# Side-chain requirements of a minibinder against a J domain-containing protein

The J domain-containing protein from Pseudomonadota considered here poses a mixed chemical problem. One of its helices presents aromatic and aliphatic side chains beside acidic ones, while the flanking loops offer both nonpolar surface and polar backbone. A binder must cover the hydrophobic groups without stripping water from polar atoms that it cannot pair.

Target sequence: MENLYAILGVAPNASDDEIKKVYRSLAMRYHPDRNQAPGAEARFKAVTKAYEILSDRAKREEYNQSVNHRIVLDAEAEAFELWRSLFALNGVNLPAN

The starting design is a helical minibinder of 76 residues: SRRYTEMEIYQIIAAFAKVFLEKARKAGLSDSEIARKLAKFGPKATRKFLRELIKEASKNPEAIYKYVEILMKLLQ

Predicted complex (target, then binder):
Amino acid sequence: MENLYAILGVAPNASDDEIKKVYRSLAMRYHPDRNQAPGAEARFKAVTKAYEILSDRAKREEYNQSVNHRIVLDAEAEAFELWRSLFALNGVNLPAN
Amino acid sequence: SRRYTEMEIYQIIAAFAKVFLEKARKAGLSDSEIARKLAKFGPKATRKFLRELIKEASKNPEAIYKYVEILMKLLQ
């Protein structure tokens, strides 16, 4: 399952205001009227879908509960992938290996 | 063996990355310098570091700050 917080590049405890601000920035950047680059439409759809869930208090709580029931089989591997992806979102690109 | 949820792991790694990047950038490291230094650390050592970070931060969230300092010192 895709991590909605990772799609927006925010922490799971991010405030409603932070989620809203990040959404506005990402939506503007990838808006189909302004951005015709390959992958921009897919990114815009992903960001919009994540915001739809995370901006609604009830949907956000339901999402948080669903991921809280999902046990990671290999915590080290999960952490390593998150490590690389979060640094990449912040402009720090690490090798895959 | 302790089991972890997806949310627990994400919260720990995201909080770590945020604090570490703030400190590294304030110390004058560029994004390319951070990437180069972390790549030298290597995937095996990185996985060992992350395993200990998750173990300790799941017990005490304040452990994140200890591991940020450890990594900052290793990058000097």
């Amino acid at each position: 399952m895709e991590n909605l917080y990772a799609i927006l590049g925010v922490a799971p405890n991010a405030s409603d205001d932070e989620i809203k601000k990040v959404y506005r920035s990402l939506a503007m950047r990838y808006h189909p009227d302004r951005n015709q680059a390959p992958g921009a439409e897919a990114r815009f759809k992903a960001v919009t879908k994540a915001y739809e869930i995370l901006s609604d208090r009830a949907k956000r709580e339901e999402y948080n509960q669903s991921v809280n029931h999902r046990i990671v089989l290999d915590a080290e591997a999960e952490a390593f992938e998150l490590w690389r992806s979060l640094f990449a979102l912040n402009g720090v690109n690490l090798p895959a290996n | 063996s302790r089991r972890y949820t997806e949310m627990e792991i994400y919260q720990i790694i995201a909080a770590f990355a945020k604090v570490f990047l703030e400190k590294a950038r304030k110390a004058g490291l560029s994004d390319s310098e951070i990437a180069r230094k972390l790549a030298k650390f290597g995937p095996k050592a990185t996985r060992k570091f992350l395993r200990e970070l998750i173990k300790e931060a799941s017990k005490n969230p304040e452990a994140i700050y200890k591991y940020v300092e450890i990594l900052m010192k290793l990058l000097q």

All structures are modelled, and every verdict on binding is a prediction drawn from the modelled interface rather than a measurement. Each step applies one or two substitutions to the best binder so far, called the current lead, and is judged against it.

## The aromatic face and the N-terminal loop of the target

The first step combines F49G and I54L in binder helix 3 and is predicted to be neutral. Glycine gives up the contact of Phe49 with target Trp83, while Leu54 keeps target Ala79 and also reaches Ala75. Binder Ile13 now touches the tryptophan, which may offset the missing ring. The starting design remains the current lead.

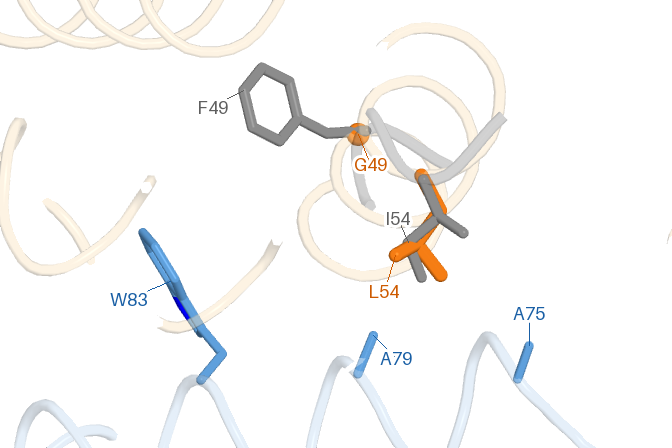
F49G and I54L beside target Ala75, Ala79 and Trp83, with old side chains in gray, new ones in orange and target residues in blue. The close-ups each come from a single predicted structure, whose polar contacts are dashed; the text counts only contacts that most of the models share.

L38F in helix 2, with K59E in helix 3, is also predicted to be neutral. Phe38 retains the leucine's contacts with target Trp83, Phe87 and Leu94 and adds Val92, while binder Ala39 loses target Pro95. Position 59 makes no lasting contact with either charge. The hydrophobic patch appears to have room for a ring, but neither substitution is kept.

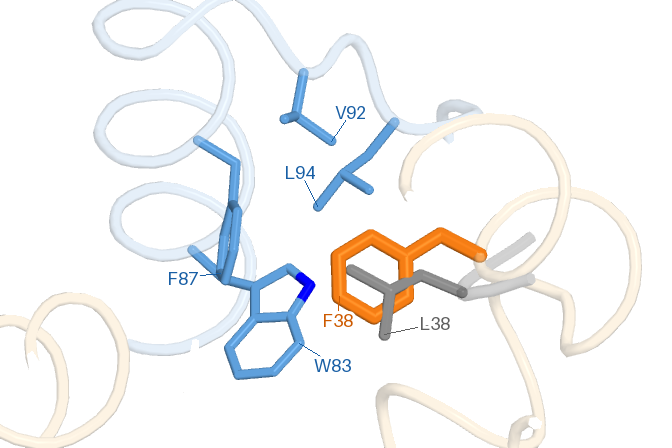
L38F among target Trp83, Phe87, Val92 and Leu94.

Y10K, in helix 1, is computed to be strongly unfavorable. Binder Tyr10 lies against target Tyr5, Ala6, Ala11, Pro12, Leu82 and Leu86 and hydrogen-bonds to the backbone of target Val10. The lysine variant cannot be placed reliably, so its contacts are unknown. A flexible, charged chain is probably a poor replacement for a ring in this largely nonpolar pocket.

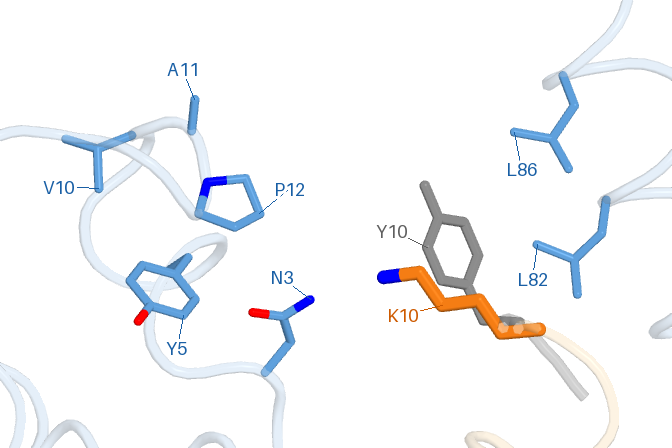
Y10K with target Tyr5, Val10, Pro12, Leu82 and Leu86.

One helical turn further on, A14Y is predicted to be strongly beneficial. The alanine only grazes target Leu86, whereas tyrosine rests against it and extends to Val10 and Ala11 in the target's N-terminal loop. The ring plausibly covers nonpolar surface that a methyl group cannot reach. This variant becomes the current lead.

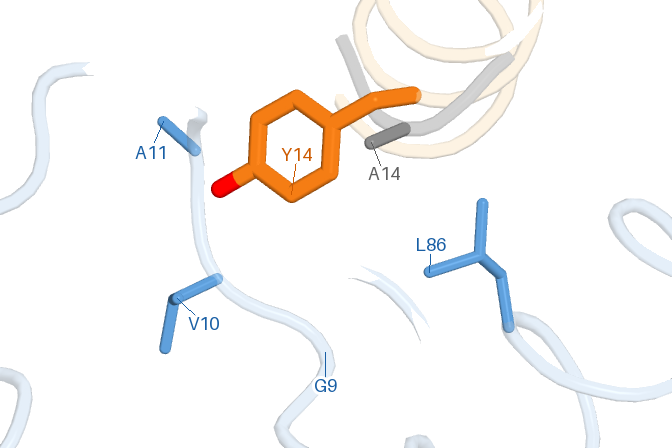
A14Y beside target Gly9, Val10, Ala11 and Leu86.

## Binder helix 1 and its neighbours

Together, Y4M in the binder's N-terminal loop and R47Y in helix 3 are computed to be unfavorable. Met4 preserves the backbone hydrogen bond with target Val72 but loses Ala75. Tyr47 contacts target Glu76 and Phe80, as arginine does, and adds a hydrogen bond to Asn97. The cost could lie in the lost packing or in removing a positive charge near the glutamate.

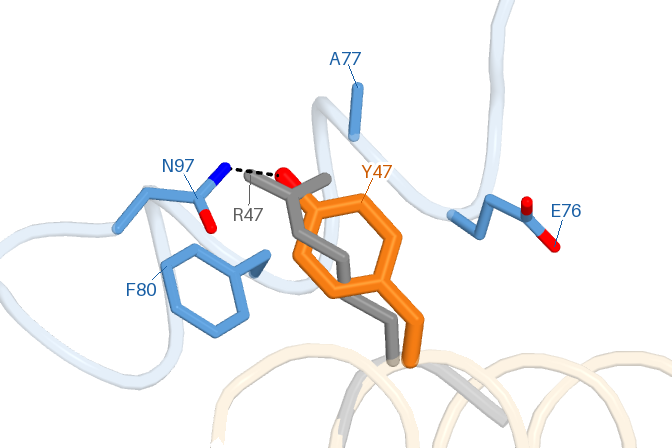
R47Y near target Glu76, Phe80 and Asn97.

The pairing of M7N in helix 1 with I54W is predicted to be strongly deleterious. Binder Met7 touches target Tyr5, Pro12 and Val67; the shorter, polar asparagine keeps only Val67 of these, although it hydrogen-bonds to target Asn68. The bulky Trp54 meets target Ala75 in place of Ala79. Both changes disturb nonpolar packing, and their effects cannot be separated.

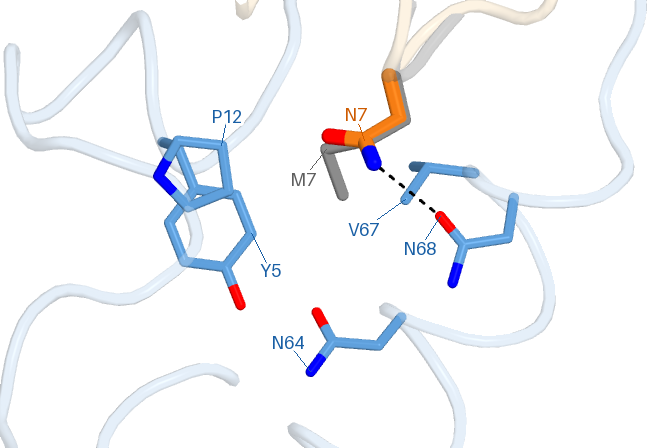
M7N with target Tyr5, Pro12, Val67 and Asn68.

A step joining T5Q in the loop to I13F in helix 1 is computed to be strongly unfavorable. In the current lead, Thr5 merely brushes the target around Val67 to Val72, while Ile13 sits on target Ala79 and Leu82. The variant yields no trustworthy arrangement of the complex. Phenylalanine may crowd the facing helices, though a contribution from glutamine cannot be excluded.

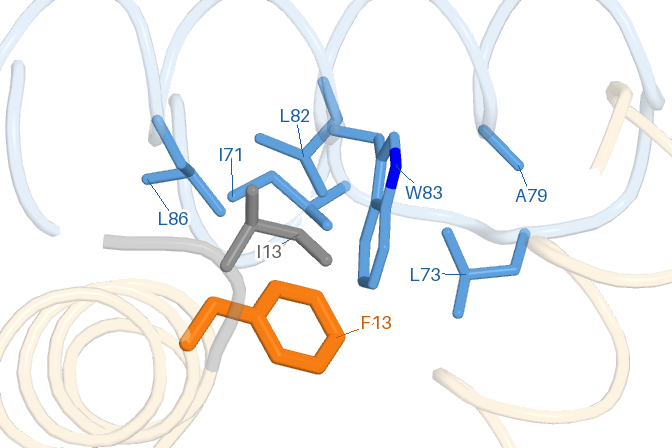
I13F with target Ala79, Leu82, Trp83 and Leu86.

Y14V with L21N, both in helix 1, is predicted to be strongly deleterious. Val14 still touches target Ala11 and Leu86 but falls short of Val10, and Asn21 largely withdraws from target Phe87 and Asn90. The hydrogen bond from binder Arg25 to the backbone of target Asn90 also disappears. Reduced hydrophobic coverage at either position, or both, is a likely cause.

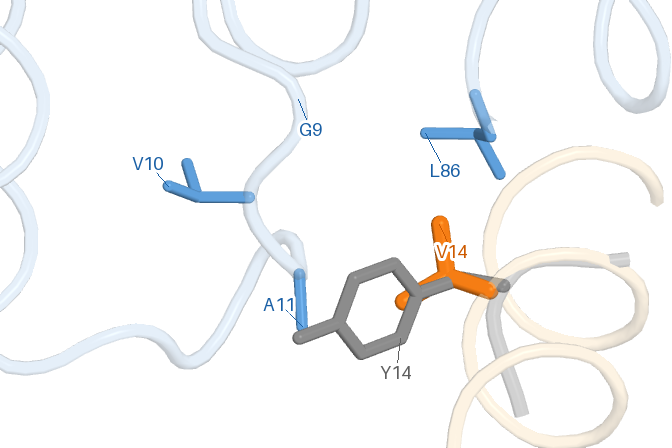
Y14V beside target Val10, Ala11 and Leu86.

In the same helix, Q11L and F20W are jointly predicted to be neutral. Leucine contacts target Pro12 just as glutamine does, and tryptophan takes over the phenylalanine's contact with target Phe87. Neither finds a new partner, which may explain why the added hydrophobicity and bulk bring no advantage. The current lead is unchanged.

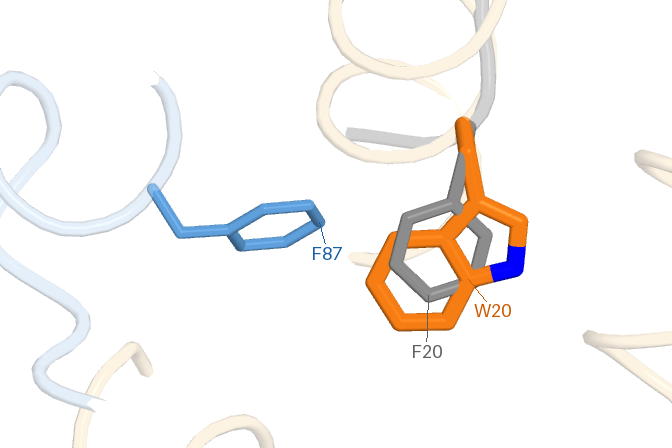
F20W next to target Phe87.

Y10N alone is computed to be strongly unfavorable. In the current lead, Tyr10 hydrogen-bonds to the backbone of target Tyr5 and Val10. Asparagine bonds to target Asn3 instead and keeps only Leu82 from the tyrosine's packing partners. A new polar contact apparently cannot repay the loss of the ring and its backbone bonds.

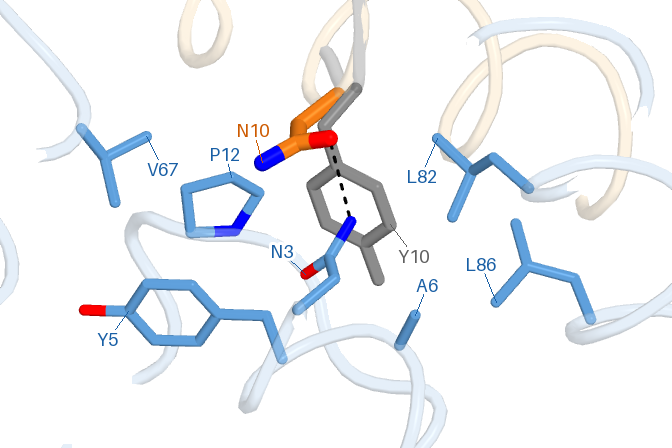
Y10N with target Asn3, Tyr5, Pro12 and Leu82.

Removing a hydroxyl through Y14F is predicted to be neutral. Phenylalanine maintains the contacts with target Val10, Ala11 and Leu86 and adds Gly9. This suggests that the gain over alanine comes from the aromatic ring. The current lead keeps Tyr14.

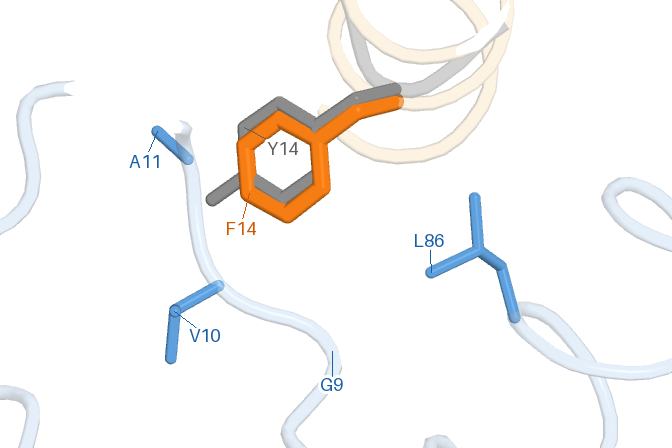
Y14F beside target Gly9, Val10, Ala11 and Leu86.

## The binder's N-terminal region and the target loop around Arg70

R3L, in the binder's opening loop, is predicted to be neutral. Both side chains lie against target Ile71, so the contact seems to need only aliphatic carbon, with little role for the charge.

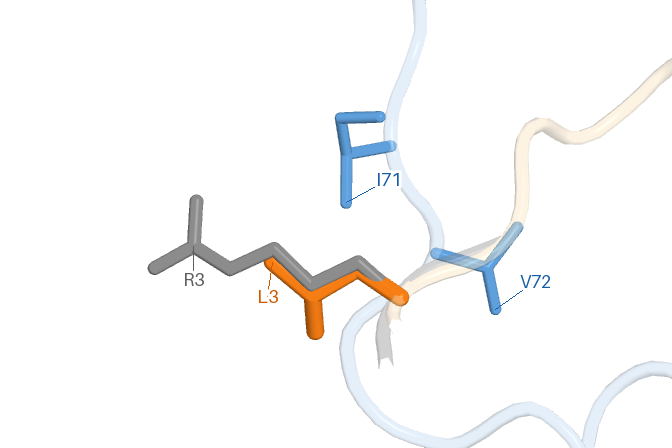
R3L near target Ile71 and Val72.

At the start of helix 1, E6G is likewise predicted to be neutral. Glycine loses the glutamate's salt bridge with target Arg70 and its packing with Val67, but keeps the backbone hydrogen bond to Arg70. It also removes a negative charge close to target Glu78, so lost attraction and relieved repulsion may roughly cancel. Neither this step nor the preceding one is carried forward.

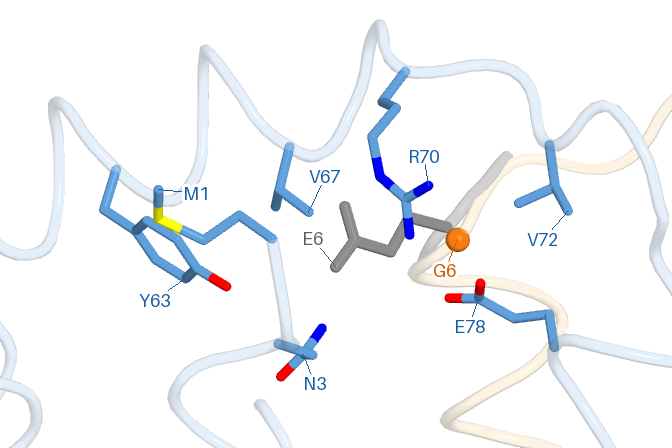
E6G with target Val67, Arg70 and Glu78.

E6Y, accompanied by R51V in helix 3, is computed to be unfavorable. Tyr6 keeps the backbone bond and spreads over target Arg70, Ile71, Val72 and Glu78, but cannot form the salt bridge. Val51 reduces another salt bridge, with target Glu76, to simple packing, although binder Arg47 now pairs with that glutamate. Since glycine is tolerated at position 6, the tyrosine's bulk or the loss of Arg51 is a likelier cause than the loss of Glu6 alone.

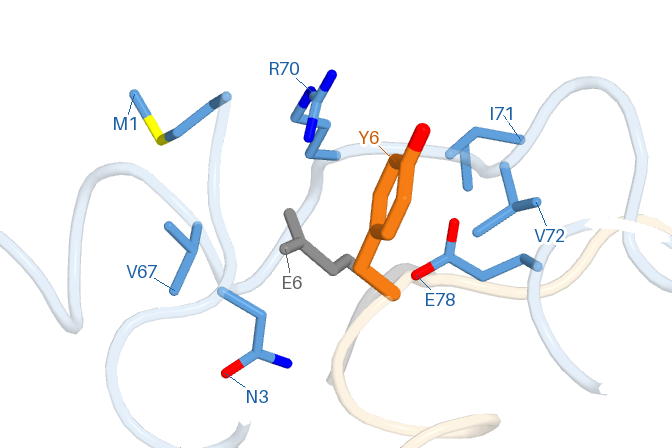
E6Y beside target Arg70, Ile71, Val72 and Glu78.

The small truncation I9V in helix 1 is predicted to be neutral and is not retained. Valine holds target Glu78 and Ala79 while releasing Val72 and Ala75, which suggests that the isoleucine's extra reach contributes little.

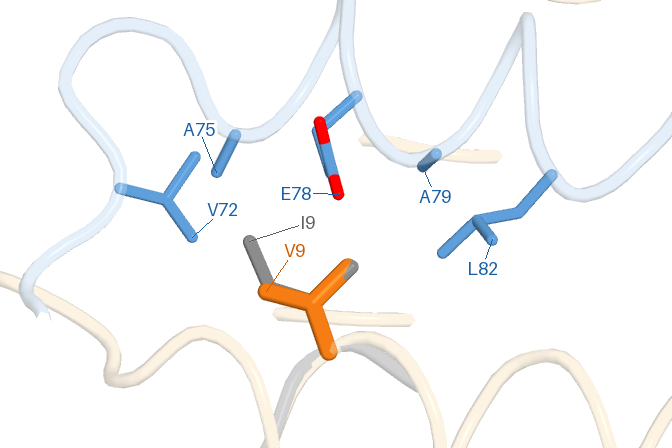
I9V with target Val72, Ala75, Glu78 and Ala79.

When E6G is combined with Y10H, the result is predicted to be strongly deleterious. His10 keeps much of the tyrosine's packing and the bond to target Val10, and it adds a bond to Asn3. However, it loses target Leu86 and the bond to the Tyr5 backbone, while binder Gly6 loses its backbone bond to target Arg70. Because E6G alone is neutral, the smaller, more polar histidine is the probable cause, perhaps aggravated by the glycine.

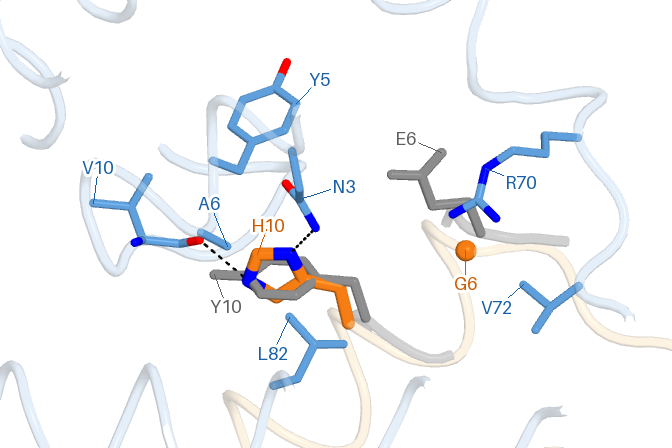
Y10H and E6G with target Asn3, Tyr5, Val10, Arg70 and Leu82.

## The C-terminal tail and adjoining helix of the target

A35Q and L38F, both in binder helix 2, are together computed to be favorable. Where Ala35 touches target Val92, glutamine lies against Asn93 and hydrogen-bonds to its backbone, a natural partner for an amide. Phe38 has the same target neighbours as leucine: Trp83, Phe87 and Leu94. Further away, binder Glu6 gains a hydrogen bond to target Asn3, and binder Met7 a backbone bond with target Val67. The earlier neutral step containing L38F points toward Gln35, but that step had a different background and A35Q is not tested alone. Both substitutions enter the current lead.

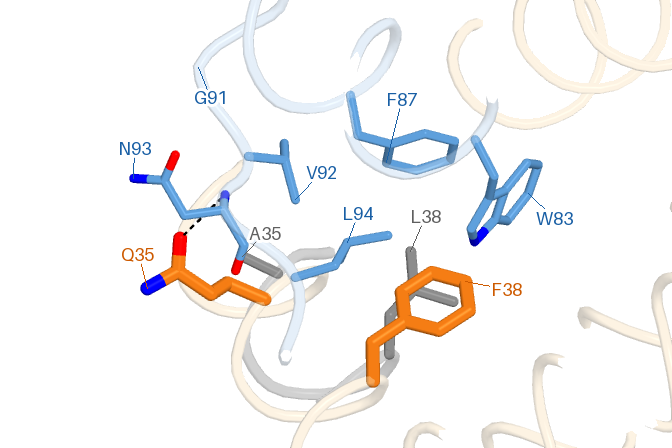
A35Q and L38F with target Trp83, Phe87, Val92, Asn93 and Leu94.

I9Q with Y10H is predicted to be strongly deleterious. Of the isoleucine's partners, the polar Gln9 retains only target Ala75. His10 again loses target Leu86 and the Tyr5 backbone bond, and binder Glu6 loses its backbone bond with target Arg70. The result fits the sensitivity of position 10, although glutamine may add its own penalty.

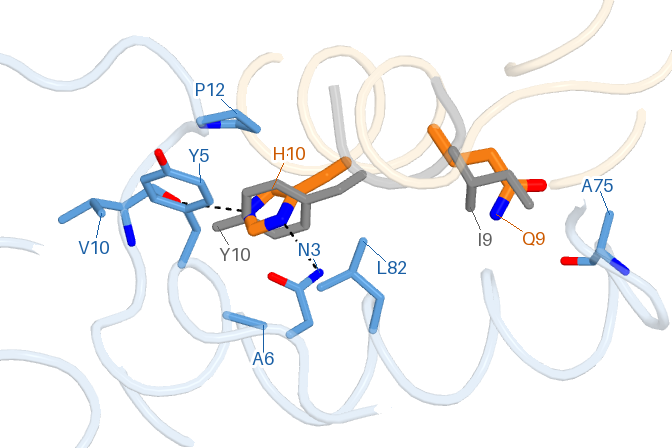
I9Q and Y10H with target Asn3, Tyr5, Val10, Ala75 and Leu82.

The combination of I9V and A17R in helix 1 is predicted to be neutral and is not adopted. Val9 again keeps only target Glu78 and Ala79. Arg17 preserves the alanine's contacts with target Trp83, Leu86 and Phe87 and hydrogen-bonds to the Leu86 backbone. That gain may be offset nearby, where binder Tyr14 loses target Leu86 and binder Leu21 loses target Asn90.

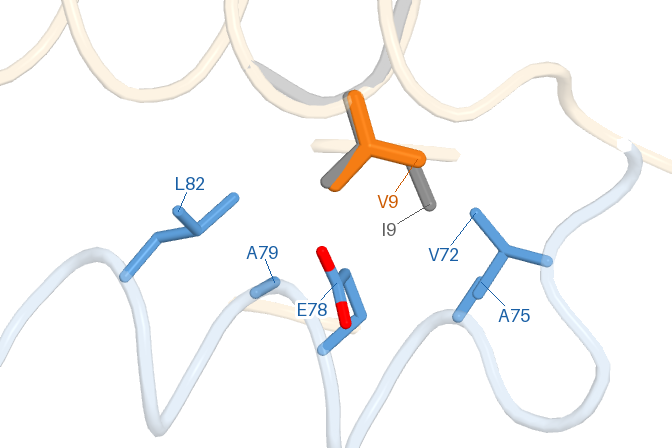
I9V beside target Val72, Ala75, Glu78, Ala79 and Leu82.

## The interface as a whole

The best design carries A14Y, A35Q and L38F. It is predicted to be a large improvement on the start, and its interface is modelled with confidence.

Final sequence: SRRYTEMEIYQIIYAFAKVFLEKARKAGLSDSEIQRKFAKFGPKATRKFLRELIKEASKNPEAIYKYVEILMKLLQ

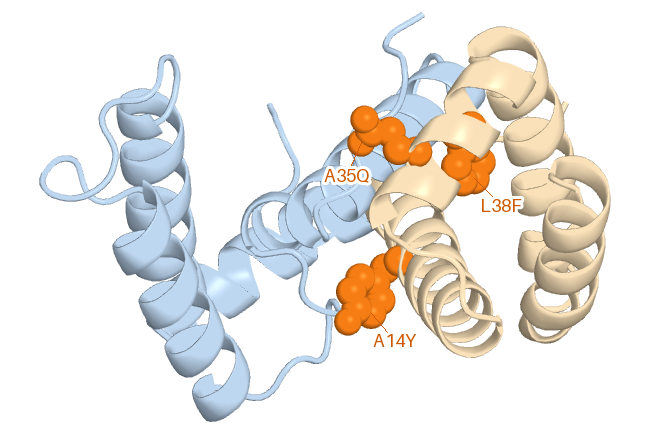
The whole final complex, with the target in pale blue, the binder in pale orange and the side chains of A14Y, A35Q and L38F as orange spheres.

The predictions chiefly favor aromatic residues on binder helix 1, where it meets the target's N-terminal loop and Leu86. Position 10 is best served by tyrosine, which combines broad packing with hydrogen bonds to the target backbone; every variant with lysine, asparagine or histidine there fares far worse. Position 14 favors a ring, with tyrosine and phenylalanine about equal. Toward the target's tail, Gln35 and Phe38 are favored as a pair.

Evidence from paired substitutions is less certain, but it supports keeping binder Met7, Ile13, Leu21 and Ile54 as medium-sized hydrophobic residues, along with Tyr4 and the arginines at 47 and 51 that face target Glu76. Position 9 accepts isoleucine or valine. Binder positions 3, 11, 17, 20 and 49 tolerate the changes tried, and position 6 can shed its side chain in an otherwise unchanged lead. The predictions argue against trading nonpolar packing for short polar side chains, even ones that gain a hydrogen bond, and they suggest caution with large rings opposite target Ala79.